Engineer: This site mixes acidic and basic side chains with exposed hydrophobic ones, so a binder has to cover greasy patches without stranding the charges beside them. The target is a nucleotidyl transferase AbiEii/AbiGii toxin family protein from Chromatiaceae.

Target sequence: MRLDDSLNEPVGETDLFALEAGSVIRTDSLVELVAEKLWALLQQEVRNRIRRQDIYDLHYLLSDHPLRDDPPIRARILERLVAKARARDLAVGPDAMGNPEIIRRSRAEYNNLASEIEGDLPDFDAVYGFVEAFYRSLPWEQG

Starting minibinder, 69 residues: GLLEYVEYLIKNDPKKFKEFIKKEVDSFSANEILDILLLIKRVENDYGFDNEYVDEANDILMNALRRRQ

Structure prediction before any mutation:
Amino acid sequence: MRLDDSLNEPVGETDLFALEAGSVIRTDSLVELVAEKLWALLQQEVRNRIRRQDIYDLHYLLSDHPLRDDPPIRARILERLVAKARARDLAVGPDAMGNPEIIRRSRAEYNNLASEIEGDLPDFDAVYGFVEAFYRSLPWEQG
Amino acid sequence: GLLEYVEYLIKNDPKKFKEFIKKEVDSFSANEILDILLLIKRVENDYGFDNEYVDEANDILMNALRRRQ
């Protein structure tokens, strides 16, 4: 697997895996999307919002892509997430998805997705546990 | 281009944004879908935006991404 080389390389796109046969997925867009959705989850309490879609979307994006097998990609996701927190003078840590209020908001209206998605809606606890395990596994600095 | 038009619709006419996505999504590449999904989330996160038509468009885009698998 090759990391996205948009840092300094002219080509700009590097395949990690195709989401469909013959398609190329830009790693930098995927990294940024995962980071933005994680941020939205973590901000649900502060912003007094329910973002039922993001936990389901994260499960899909991470399940179908070997991001967990690529330490530089995982580091980039964390870097983008920390950058968003720092822009608002906030800190994030590896245990943030264990916050009961974030769990409650992520679970709220989750079953409404059944009428909005194609296919079967996976169990919330399985989906949340998967995404939380990924989140916790990011290369957090422990000082 | 496409992302500039989409950004305008998200911010100014979310109902039309949903209708545009519903009509055009099957013509988009997987990377175009990802870029639009990223744009949605950035607008929501950066401006505190919250709109039901944009949420519905997000689902349409995610379903289309899944079908390309």

Analyst: Every structure and binding effect discussed here is computed, not measured.

Engineer: What is the binding consequence of D35E with N63R?

Analyst: Reduced predicted binding. On binder helix 3, the longer Glu35 keeps a hydrogen bond to target Ser29 but loses the salt bridge to target Arg26. On helix 4, Arg63 pairs with target Glu118 but gives up asparagine's hydrogen bond to the target's Glu116 backbone. Either mutation could be responsible, and the starting design remains the current lead.

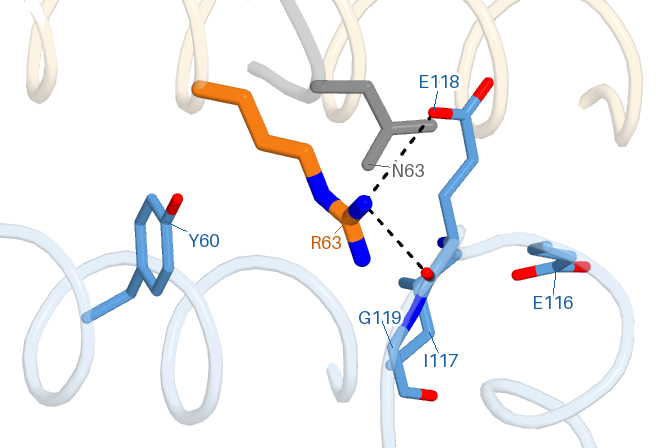
N63R near target Tyr60, Glu116 and Glu118, with the old side chain gray, the new one orange and target residues blue. Each close-up shows one of several predicted models, with close polar atoms joined by dashes; the text follows the consensus of the predictions, so the two can differ.

Engineer: Do G48D and L65F undermine what the current lead does well?

Analyst: No, they are predicted to build on it, and both carry forward. The binder's loop Gly48 only grazes the target, whereas Asp48 rests against target Arg47 and forms a salt bridge with Arg49. On helix 4, Leu65 contacts target Tyr60, while Phe65 also reaches Leu19, Ile25 and Leu61. Charge matching and fuller hydrophobic coverage are both plausible contributors.

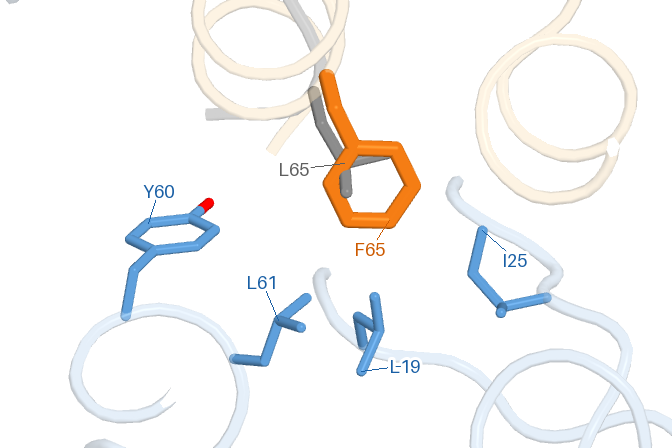
L65F beside target Leu19, Ile25, Tyr60 and Leu61.

Engineer: What are L34N and D48Q likely to do to binding?

Analyst: Likely diminish it greatly, by prediction. Asn34 on helix 3 contacts target Ile25 and Ser29, but puts an amide where leucine lightly brushes a largely hydrophobic patch. Gln48 loses the salt bridge to target Arg49. Burying a polar group and removing a charge pair may both cost something.

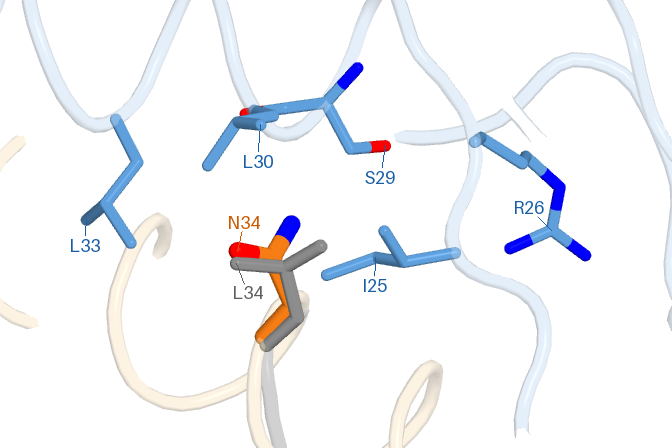
L34N near target Ile25, Ser29, Leu30 and Leu33.

Engineer: Is the mutant with L38V and E44Q worse at binding than the current lead?

Analyst: No, they are computed to be comparable, so the lead stands. On helix 3, Val38 retains leucine's contacts with target Glu32 and Leu33. Gln44 loses a salt bridge to target Arg51 and a backbone hydrogen bond to Arg47, apparently at little cost.

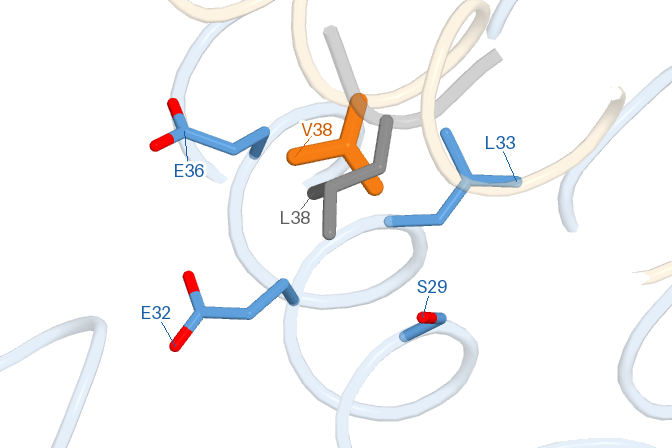
L38V near target Ser29, Glu32, Leu33 and Glu36.

Engineer: Is binding preserved, improved or reduced following R42N?

Analyst: Sharply reduced in the prediction. Arg42 on helix 3 forms salt bridges with target Glu32 and Glu36, while the short, neutral asparagine hardly reaches Glu36. As the only mutation here, it suggests that this acidic pair needs a long, positive partner.

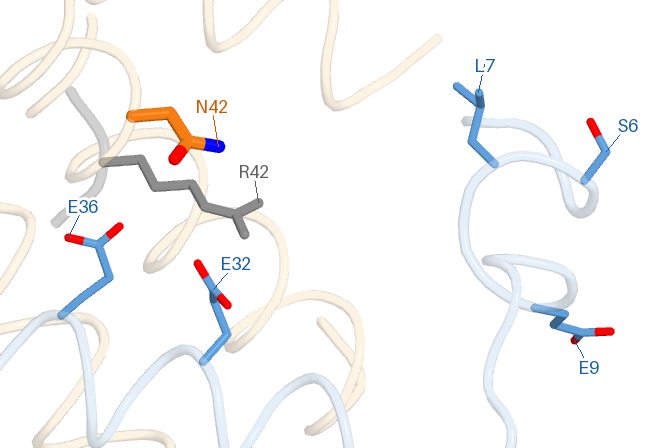
R42N with target Glu9, Glu32 and Glu36.

Engineer: Does E44Q alone raise, lower or preserve binding?

Analyst: It preserves modelled binding and is not adopted. The links from binder position 44 to target Arg47 and Arg51 disappear again. Perhaps they gain little over interactions with water.

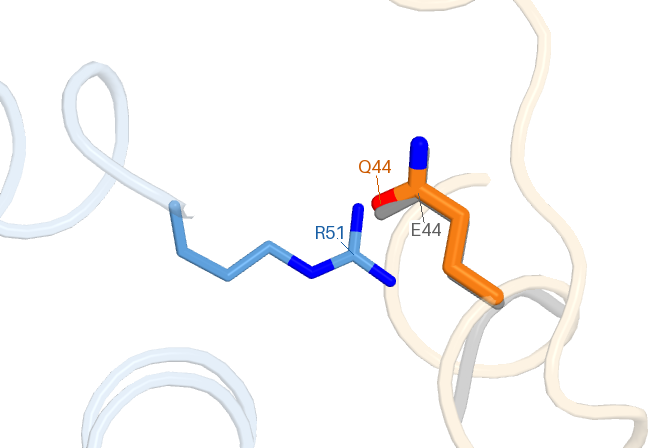
E44Q beside target Arg51.

Engineer: Summarise the effect of L38V by itself.

Analyst: Essentially unaltered predicted binding, so Leu38 stays. Valine still lies against target Glu32 and Leu33 and adds Ser29, suggesting that a smaller hydrophobic side chain suffices.

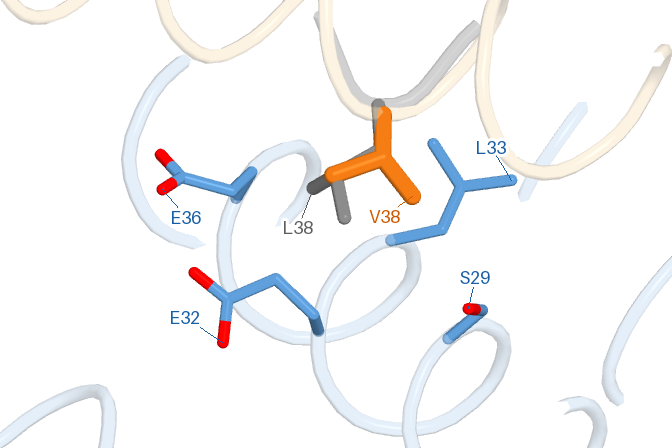
L38V alongside target Ser29, Glu32 and Leu33.

Engineer: Do I40V and K41N undermine the current lead?

Analyst: No, they improve on it in the prediction, and both are kept. Position 40 on helix 3 has no lasting target contact either way. Lys41 pairs with target Asp54 but sits near positive Arg51 and against Lys37. Neutral Asn41 hydrogen-bonds to that lysine, as binder Asn58 now does too. Relief of charge crowding is plausible, though I40V may contribute.

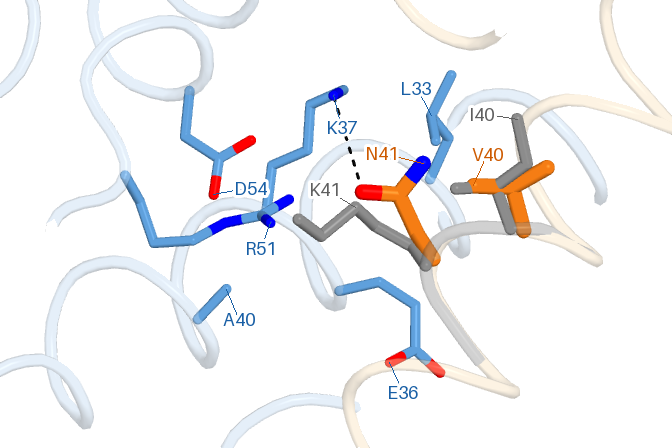
K41N and I40V with target Leu33, Lys37, Arg51 and Asp54.

Engineer: What are N31L and N41D likely to do?

Analyst: They are expected to diminish binding. Asn31 on helix 3 hydrogen-bonds to the target backbone at Val24 and Arg26, whereas leucine can bond only through its own backbone, to Val24. Asp41 gains a salt bridge to target Lys37 but approaches negative Asp54, and binder Asn58 loses its bond to Lys37. Either mutation could explain the decline.

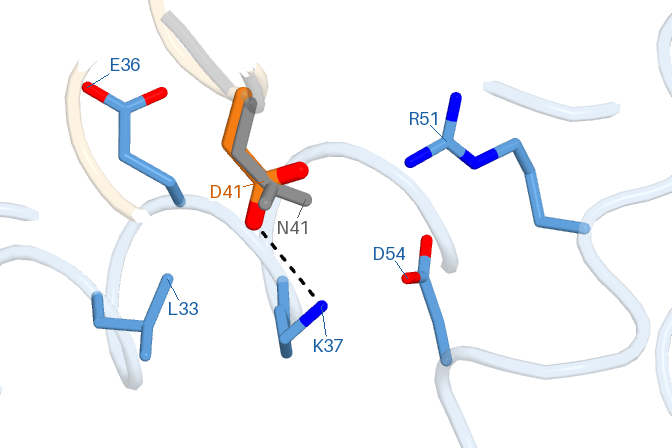
N41D near target Lys37, Arg51 and Asp54.

Engineer: Is the mutant with D50Y and M62K worse than the current lead?

Analyst: Yes, its predicted binding is far worse. In the loop, Asp50 only skims target Arg49, while Tyr50 hydrogen-bonds to target Arg52 and Glu116. On helix 4, Lys62 gains a salt bridge to target Asp57 but loses methionine's contact with Leu61. A charge may suit that partly hydrophobic spot poorly, but the binder also shifts position, obscuring the cause.

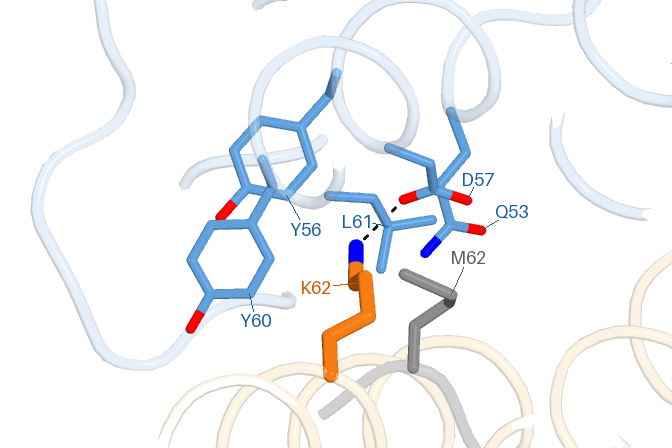
M62K beside target Asp57, Tyr60 and Leu61.

Engineer: Is binding preserved, improved or reduced following N41L with R42K?

Analyst: Greatly reduced, as modelled. Leu41 loses the hydrogen bond to target Lys37 and lies against acidic Glu32 and Glu36. Lys42 drops arginine's salt bridges to those glutamates and finds no stable partner as the binder moves. Positive charge alone may be insufficient at 42, although N41L confounds that reading.

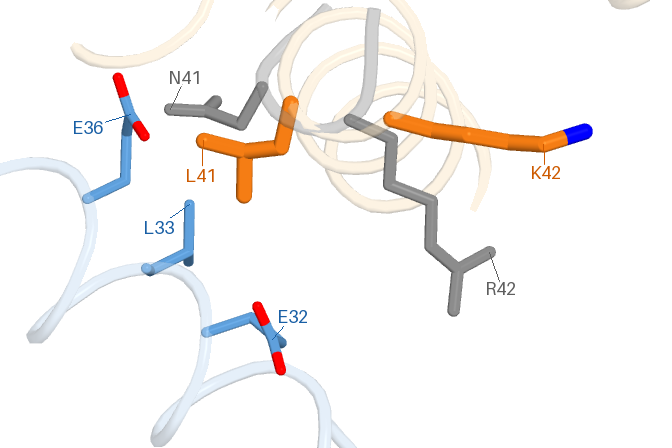
N41L and R42K near target Glu32, Leu33 and Glu36, with the old binder laid onto the new pose.

Engineer: Do N31W and R66W raise, lower or preserve binding?

Analyst: They lower computed binding. Trp31 contacts target Leu16, Val24 and Arg26 but forfeits asparagine's hydrogen bonds to the backbone. On helix 4, Trp66 keeps arginine's contact with target Tyr60 but loses Tyr56. The added bulk apparently fails to compensate.

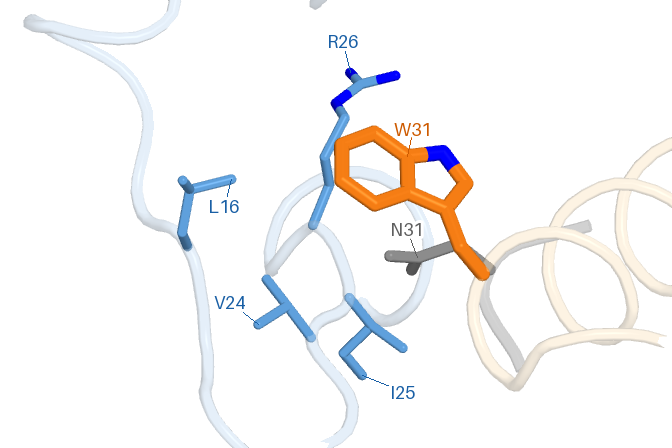
N31W near target Leu16, Val24, Ile25 and Arg26.

Engineer: What is the consequence of N41K with D59N?

Analyst: Little change in predicted binding, so neither is kept. Lys41 regains its salt bridge to target Asp54, along with its closeness to positive Lys37 and Arg51. On helix 4, Asp59 sits near negative target Glu116, and Asn59 hydrogen-bonds to it instead. A loss at 41 and a gain at 59 may cancel.

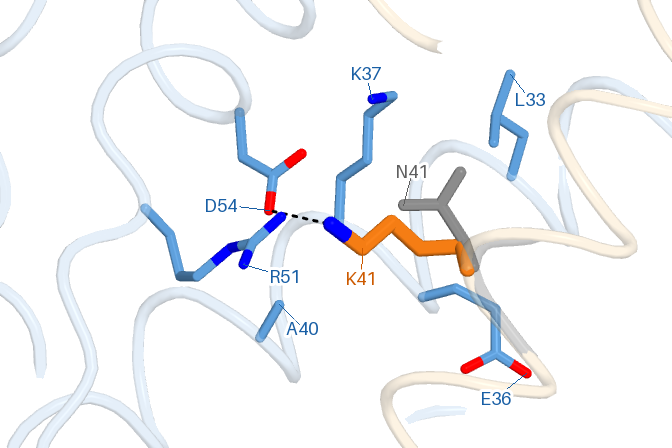
N41K with target Glu36, Lys37, Arg51 and Asp54.

Engineer: Does S29T in the binder undermine the current lead?

Analyst: No, it is predicted to keep pace, and the lead is unchanged. Neither serine nor threonine at this loop position makes steady contact with the target.

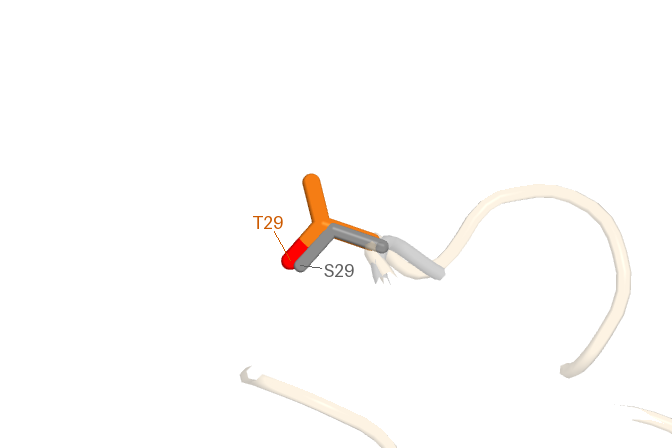
S29T, with no target residue close enough to draw.

Engineer: What is D59G likely to do to binding?

Analyst: It is expected to enhance it, and it carries forward. Gly59 has no stable target contact, but the carboxylate near target Glu116 is gone, and binder Asn63 gains a hydrogen bond to the target's Glu118 backbone. Glycine usually destabilises helices, so relief of repulsion may outweigh that cost.

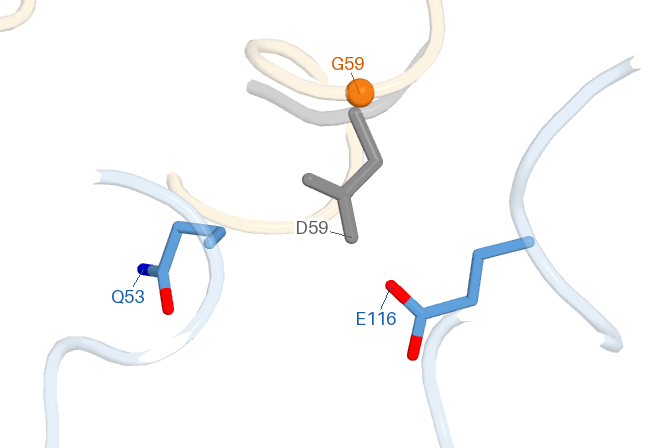
D59G near target Gln53 and Glu116.

Engineer: Is the L2N mutant worse at binding than the current lead?

Analyst: No, they are predicted to be comparable, and Leu2 stays. On binder helix 1, leucine only brushes target Leu3, while asparagine settles against it and the binder shifts. The contacts do not explain why that shift matters so little.

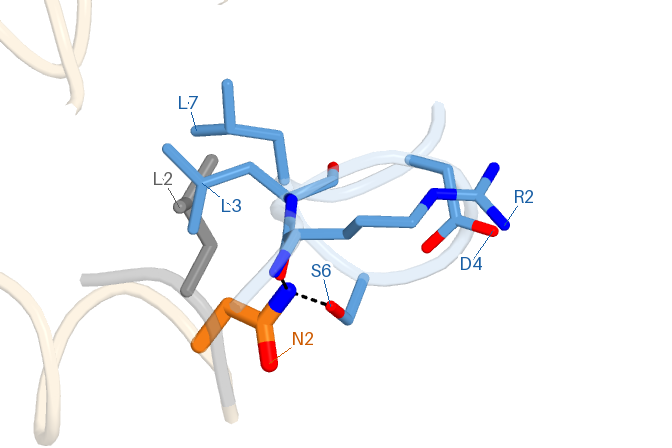
L2N near target Arg2, Leu3 and Asp4.

Engineer: Which design comes out best overall?

Analyst: The one carrying I40V, K41N, G48D, D59G and L65F. It is predicted to bind far better than the start, with a confidently modelled interface.

Final sequence: GLLEYVEYLIKNDPKKFKEFIKKEVDSFSANEILDILLLVNRVENDYDFDNEYVDEANGILMNAFRRRQ

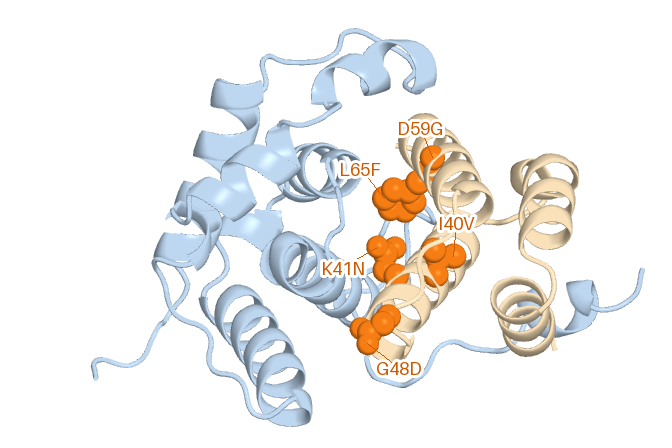
The final complex, with the target pale blue, the binder pale orange and side chains that differ from the start as orange spheres.

Engineer: What does this target want from a binder?

Analyst: The predictions favor an interface carried by binder helices 3 and 4. The clearest requirement is Arg42, spanning target Glu32 and Glu36. Paired mutations more tentatively support Asn31 and Asn63 for bonding to the target backbone, Asp35 opposite target Arg26, neutral polar Asn41 beside target Lys37, and acidic Asp48 near target Arg47 and Arg49. They likewise favor hydrophobic Leu34, Met62 and Phe65, the last covering target Ile25, Tyr60 and Leu61. Binder position 38 tolerates valine, and 44 tolerates glutamine.

The predictions argue against an acid at binder position 59, a short neutral residue at 42 and, less certainly, hydrophobic replacements at 31 or polar ones at 34 and 62. Several poorer mutants gain a salt bridge, so weigh each new charge against all its neighbours and the contacts it displaces.